Student: Replication factor A protein 3 from Ustilaginomycotina offers a mixed surface, with hydrophobic side chains on strands, exposed backbone groups and charges nearby. How can a nanobody cover the greasy parts while satisfying the polar ones?

The target is: MEATPMINSSMLPSFRGKTVRVVGKVEKVVDTLLLLQTSDLGVIEVHLSLDTVVSANTYIEVIGKVSDSGDQLREFTTVQFGESLDLNLVEQAVQVSAKYPEIFSAGGEGES

The starting nanobody is: EVQLVESGGGLVKPGGSLRLSCAASGFTISSALSFWFRQAPGKEREFVSAITKEGTLFYADSVKGRFTISRDNAKNSLYLQMNSLRAEDTAVYYCVTNLTTPYSTTHYWGQGTLVTVSS

Co-folded model of the target and the binder:
């Protein structure tokens, strides 16, 4: 089991080639291309797996790999949160996770 | 230095048409995911349409078949052709783009242009 950081749209370029978690609201899907409004209220492109189904105006967490260009996410797994979620609270969690990675990643191990 | 300036809004009767323009400066419009959002008085902003760097088009269900998003790379501009306008299309329309640098992604918003659909 590996810790997977929760990030927002502004952080995406810093995680090129890495697996991340992004929580957001589904704006629209065309085929397998998803527009996701993230916790910092940006919008990113997500390339969904063929078997992933999401609905507009629902909230999801996408676990996936950041593209080499740093502006897209290739989805491995999606978690559904339903039709209501406070993205501001999600953004607070993103900021806390970025500030205290040892606590969130290792449960206190590997302190810096 | 990055700017998005909308124009083309105005008063139009139901069934009419308007074309919104968004002039980009400080970056190349074709290098970014670009959107139109709108916000009616007293309501939350609403997704209208988007165009990806690769040219994939997105439309909200409420506007599909009536609105067309397009991009003119030579003029560095984004457009929204709005046909068959209805009273519920009344809103301030915003041009929005994300711009990804090596270090961060930033979403830029224009000032908005008012579209009023009324008899």
């Amino acid at each position: 089991m590996e810790a997977t950081p929760m990030i927002n749209s502004s952080m995406l370029p810093s995680f090129r080639g890495k697996t991340v978690r992004v929580v957001g609201k589904v704006e629209k899907v065309v085929d397998t291309l998803l527009l996701l409004q993230t916790s910092d209220l940006g919008v990113i492109e997500v390339h969904l797996s063929l078997d992933t189904v999401v609905s507009a105006n629902t909230y999801i967490e996408v676990i996936g790999k950041v593209s080499d260009s740093g502006d897209q996410l290739r989805e491995f797994t999606t978690v559904q949160f339903g039709e209501s979620l406070d993205l501001n609270l999600v953004e607070q969690a993103v900021q806390v996770s970025a500030k205290y990675p040892e606590i969130f990643s290792a449960g206190g191990e590997g302190e810096s | 230095e990055v700017q998005l300036v909308e124009s083309g809004g105005g008063l139009v009767k139901p069934g009419g048409s308007l074309r919104l323009s968004c002039a980009a400066s400080g970056f190349t419009i074709s290098s970014a995911l670009s959107f139109w959002f709108r916000q009616a008085p007293g309501k939350e902003r609403e997704f209208v349409s988007a165009i990806t760097k690769e040219g994939t088009l997105f439309y909200a269900d409420s506007v599909k078949g009536r609105f067309t998003i397009s991009r003119d790379n030579a003029k560095n501009s984004l457009y929204l052709q709005m046909n068959s306008l209805r009273a519920e299309d009344t809103a301030v329309y915003y041009c929005v783009t994300n711009l990804t640098t090596p270090y961060s992604t930033t979403h830029y918003w224009g000032q908005g242009t008012l579209v009023t659909v009324s008899s």

Tutor: We can compare each candidate with the baseline, the best design so far. Every structure and binding outcome here is computed, and none comes from measurement. Numbering runs sequentially along each chain and follows no antibody scheme.

Student: In the binder's CDR3, N98 hydrogen-bonds to the backbone of target V43. What does N98F do?

Tutor: It is computed to be strongly unfavorable, and no reliable pose emerges. Phenylalanine cannot make that side-chain bond, and the spot probably needs a small amide.

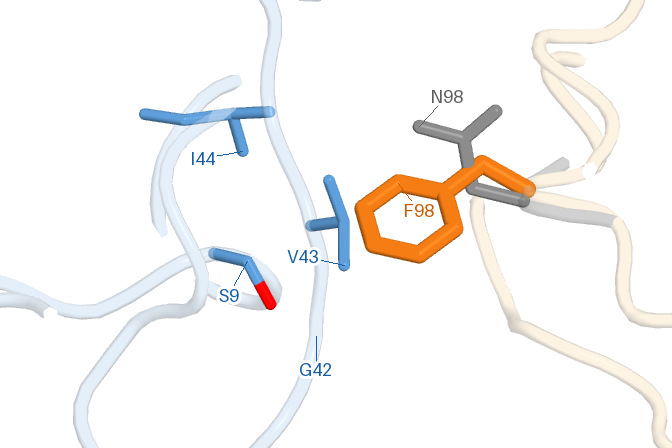
N98F is overlaid on the baseline pose near target G42, V43 and I44, with the old side chain gray, the new one orange and target residues blue. Throughout, dashed lines are the polar contacts of just the one model drawn; the discussion ignores those that don't recur across predictions.

Student: Binder H107 rests against target G42 and V43 and bonds to the V43 backbone. What about H107L?

Tutor: That candidate is far less likely to bind, by the model, and cannot be placed with confidence. A polar side chain may suit this exposed backbone better.

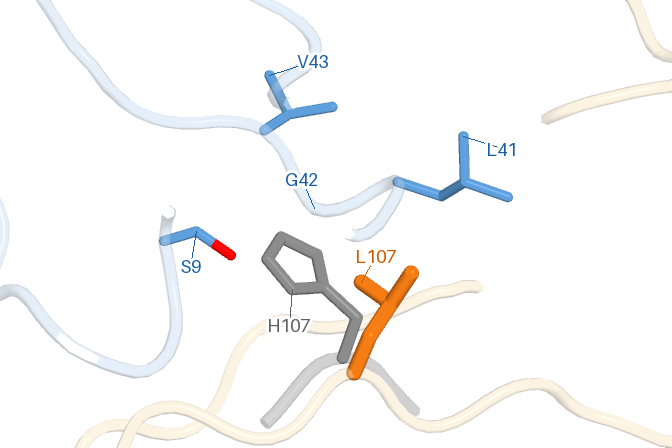
H107L is shown with target S9, L41, G42 and V43.

Student: Suppose H107E comes with K53N and E54S in CDR2. K53 forms a salt bridge with target D71, while E54 sits near the like charge of target E45.

Tutor: The combination is predicted to bind worse. N53 only grazes target D71 and Q72, S54 has no steady partner, and E107 hardly reaches target L41 through V43. These losses plausibly outweigh any relief from repulsion.

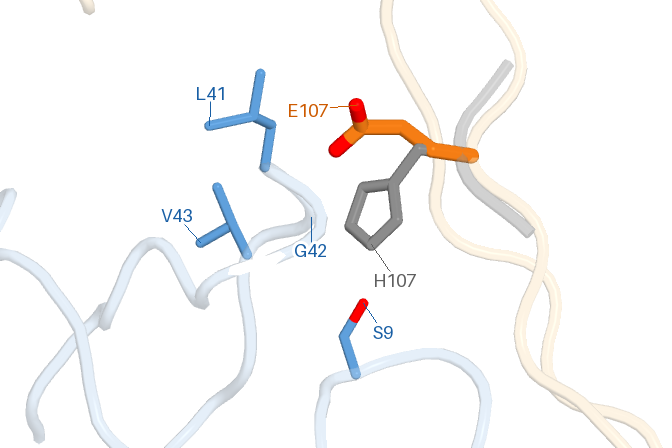
H107E appears beside target S9, L41, G42 and V43.

Student: Binder Y103 just brushes target S10, P13 and S14. How does Y103D fare?

Tutor: It is about level by the score, so the starting design remains the baseline. D103 makes a backbone hydrogen bond to target S14, and the ring seems to contribute little.

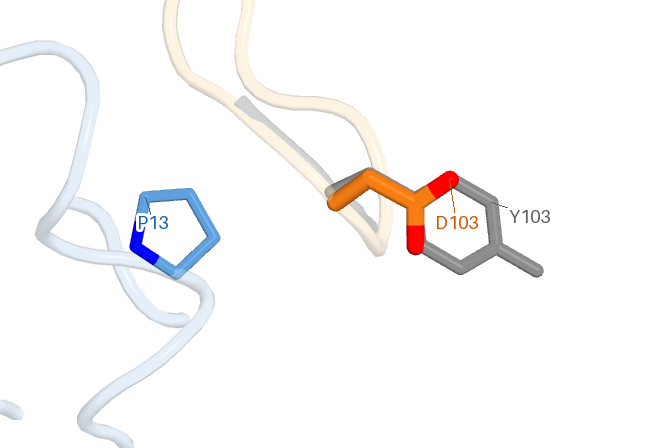
Y103D is drawn next to target P13.

Student: Next come F58W, Y59Q and T105L. In CDR2, F58 covers target K28, V30, L33 and L35, and Y59's backbone bonds to that lysine. In CDR3, T105 touches target P13 and pairs backbones with target S10.

Tutor: This is expected to be a stronger binder, and it becomes the baseline. W58 and Q59 keep the old contacts, while L105 retains its backbone bond and lies against target S10, P13 and D71. Binder L33 gains target I44, and H107 moves its hydrogen bond to target S9. Leucine may fill the space beside the helix better, but no mutation is isolated.

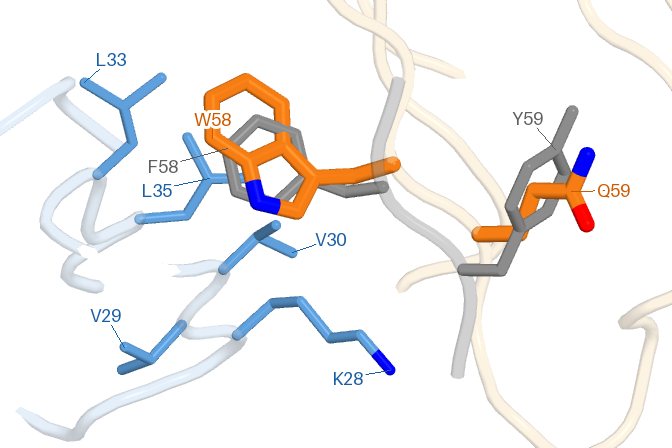
F58W and Y59Q are shown with target K28, V30, L33 and L35.

Student: What of T52E, K53R and E54D? Binder T52 skims target E45, E54 is near the same acid, and K53 pairs with target D71.

Tutor: Together they are far inferior by the score, with no dependable pose. Position 52 may have little room for a longer side chain, though the other mutations could contribute.

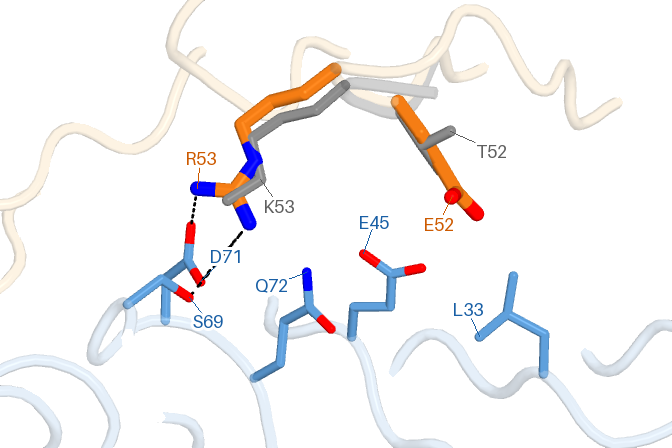
K53R and T52E appear near target E45, D71 and Q72.

Student: And F35E, N98Y and H107I? Binder F35, in CDR1, touches target V43, as do N98 and H107, and the histidine also bonds to target S9.

Tutor: Binding is predicted to be much worse, and the model settles on no arrangement. A likely problem is putting charge against valine while removing hydrogen-bond partners nearby.

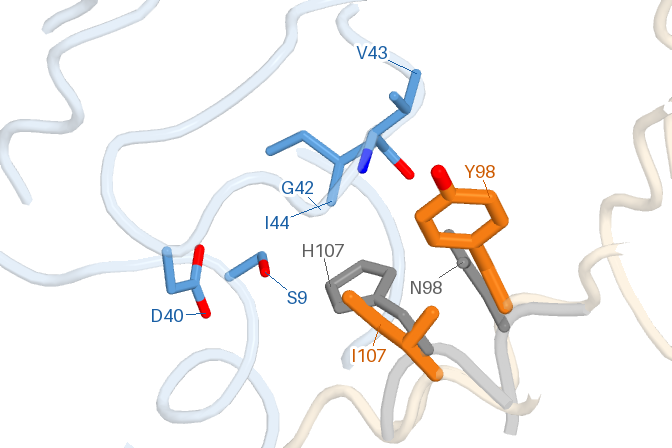
H107I and N98Y are overlaid on the baseline pose near target S9, G42 and V43.

Student: Consider T52I, Y103F and L105R. T52 still skims target E45, Y103's backbone now bonds to target S14, and L105 contacts target S10, P13 and D71.

Tutor: The set is computed to be highly unfavorable. I52 and F103 make only glancing contacts. R105 lies along target S9, S10 and P13 and bonds to the V43 backbone, but loses the backbone pairing with S10. Binder T100 and T101 also lose contacts, suggesting that CDR3 is displaced.

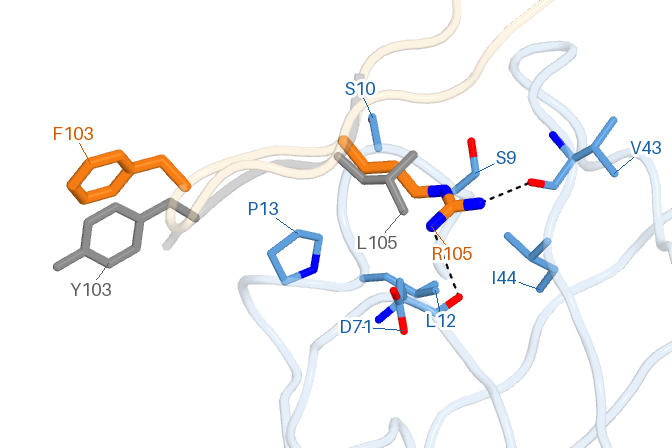
L105R and Y103F are drawn with target S9, S10, P13 and V43.

Student: How about W58Y, N98D and Y103H? W58 covers the patch around target V30, N98 bonds to target V43, and Y103 to target S14.

Tutor: A much weaker binder is expected, with no trustworthy pose. Aspartate lacks asparagine's hydrogen-bond donor, which could matter, but the three effects cannot be separated.

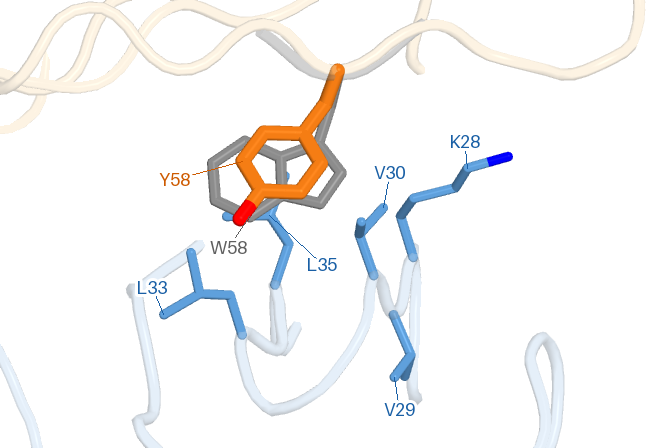
W58Y is overlaid on the baseline pose beside target K28, V30, L33 and L35.

Student: What happens with Q59Y, S104E and H107Q? Q59's backbone bonds to target K28, S104 bonds to the backbone of target S10, and H107 contacts target S9, G42 and V43.

Tutor: This candidate is more likely to bind, by the model, and all three mutations carry forward. The restored Y59 keeps the backbone bond, E104 leans on target S10, and Q107 on target G42. Hydrogen bonds are lost, so the contacts do not explain the gain.

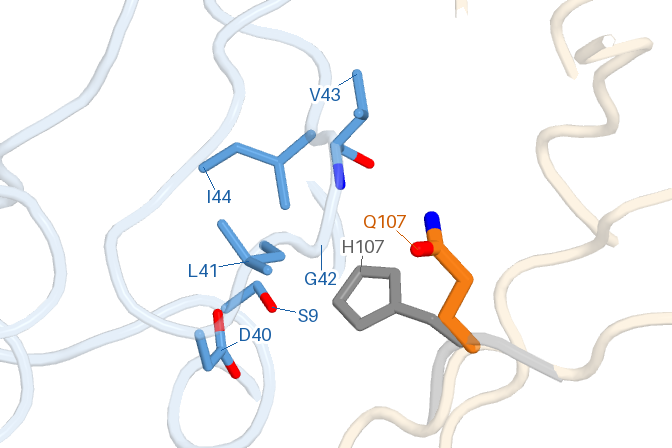
H107Q is shown with target S9, L41, G42 and V43.

Student: Then take F35H, N98Q and P102T. F35 and N98 both engage target V43, and P102's backbone bonds to target R16.

Tutor: They are predicted to bind far worse, although each new residue keeps its predecessor's contact. Elsewhere, some contacts appear, but binder Y59, T100 and E104 lose target K28, D71 and S10, respectively. Perhaps a longer amide or a more polar ring shifts the fit.

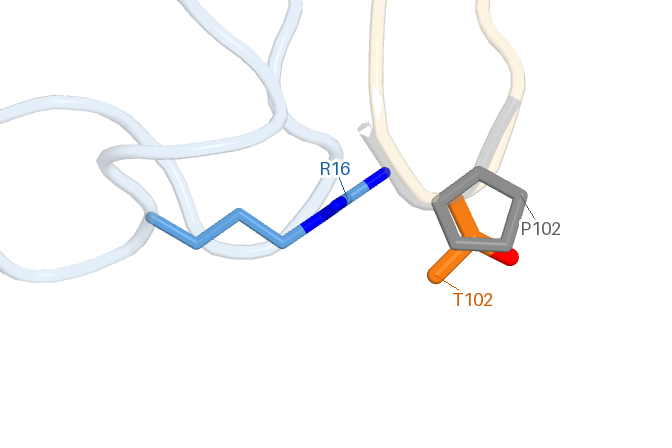
P102T appears beside target R16.

Student: What about N98D with T101F and L105F? N98 bonds to target V43, T101's backbone bonds to target R16, and L105 sits against target S10, P13 and D71.

Tutor: By the score this is greatly inferior, and its placement is uncertain. Losing the amide could be responsible, as could crowding CDR3 with two rings.

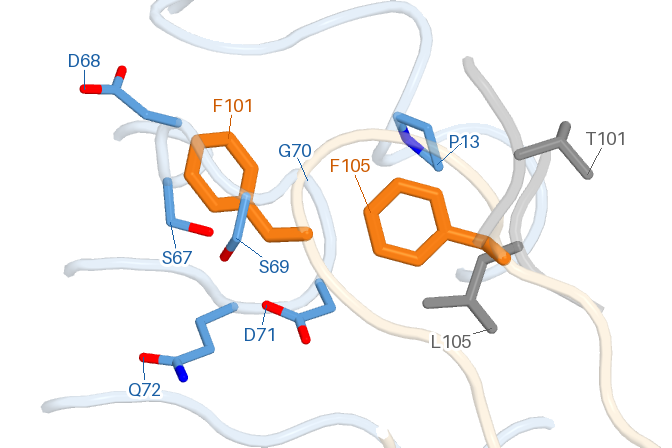
L105F and T101F are overlaid on the baseline pose near target P13, G70 and D71.

Student: And K53R, E54Q and P102Q? The old residues face target D71, E45 and R16, respectively.

Tutor: Predicted binding is essentially unchanged, and the baseline stays. R53 preserves the salt bridge, Q54 grazes target E45, and Q102 keeps the backbone bond, which needs no particular side chain. Removing the like charge brings no evident benefit in this combination.

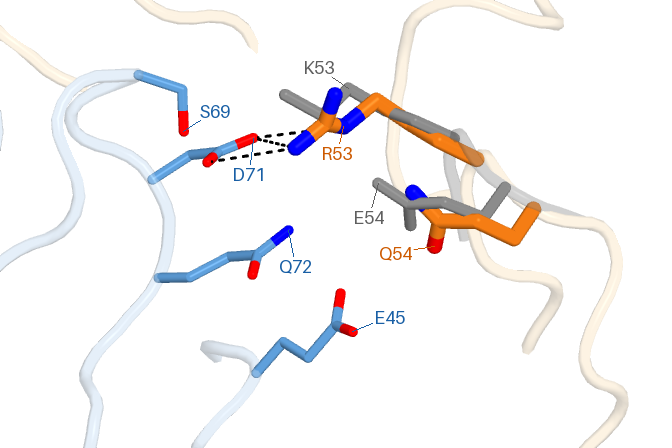
K53R and E54Q are drawn with target E45, D71 and Q72.

Student: How do L33Y, W58I and L105Y fare together? Binder L33, in CDR1, rests on target I44, W58 covers the patch around target V30, and L105 meets target S10, P13 and D71.

Tutor: The model finds this candidate far less likely to bind and gives it no reliable pose. The tyrosines may be too bulky for spaces that leucine fills, and isoleucine may cover less of the patch than a ring does, but no single mutation can be blamed.

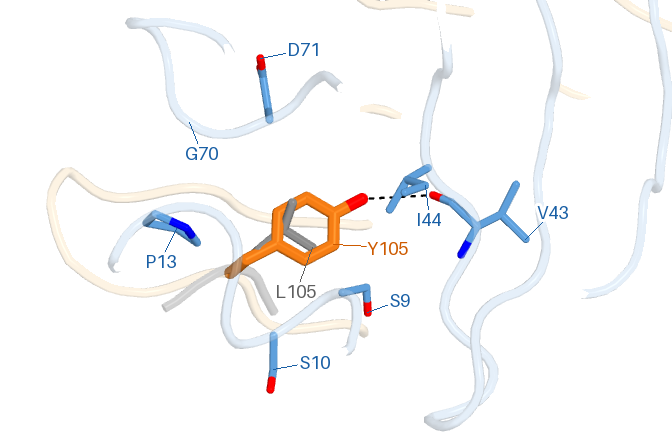
L105Y appears with target S9, S10, P13 and D71.

Student: Binder T52 has only faint contact with target E45. What does T52K do alone?

Tutor: It is computed to be very unfavorable, even though K52 forms a salt bridge with that glutamate. Contacts shift as far away as the framework, and binder T100 loses target D71. Since candidates with glutamate or isoleucine here also fare poorly, small size may matter more than charge.

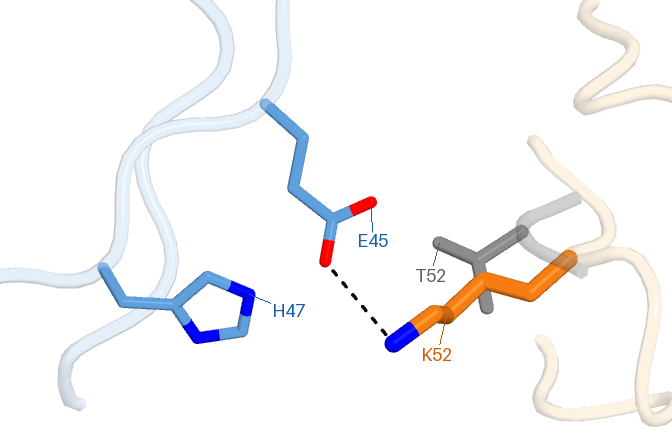
T52K is shown beside target E45 and H47.

Student: Binder W58 now lies on target V30, L33, L34 and L35. What about W58F?

Tutor: That is expected to be a much stronger binder, and it becomes the baseline. F58 covers target K28, V30, L33 and L35, so a smaller, wholly nonpolar ring probably fits this patch better. The earlier gain may therefore have come despite the tryptophan.

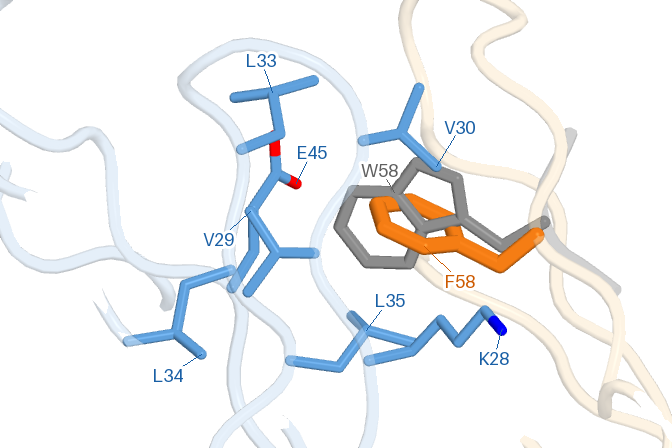
W58F is drawn with target K28, V30, L33, L34 and L35.

Student: Which design is best overall, and what does this target want?

Tutor: The W58F candidate is best, and is predicted to bind far better than the start. With positions 58 and 59 restored, it differs only by S104E, T105L and H107Q.

Its sequence is: EVQLVESGGGLVKPGGSLRLSCAASGFTISSALSFWFRQAPGKEREFVSAITKEGTLFYADSVKGRFTISRDNAKNSLYLQMNSLRAEDTAVYYCVTNLTTPYELTQYWGQGTLVTVSS

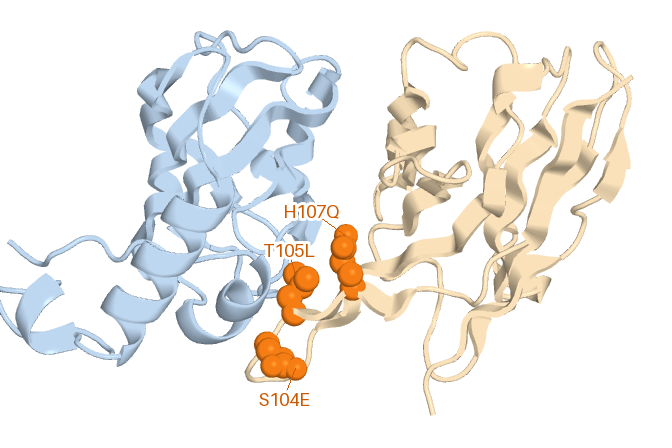
The final complex has the target in pale blue and the binder in pale orange, with S104E, T105L and H107Q as orange spheres.

Tutor: The predictions favor hydrophobic cover for the target's strands, with phenylalanine at binder position 58, supported by binder L33, F35 and F47. They favor asparagine at 98 against the backbone of target V43, and a CDR3 whose own backbone bonds to target S10, S14 and R16. Leucine at 105, glutamate at 104 and glutamine at 107 belong to favorable combinations, though none is isolated. Binder K53 and D61 supply salt bridges to target D71 and K28, while positions 102 and 103 appear more tolerant.

The predictions argue against replacing N98, enlarging T52 or putting an aliphatic side chain at 107. Less certainly, they disfavor polar residues at 35 and arginine or aromatic rings at 105. They also caution that a new salt bridge need not improve a design if the surrounding fit shifts.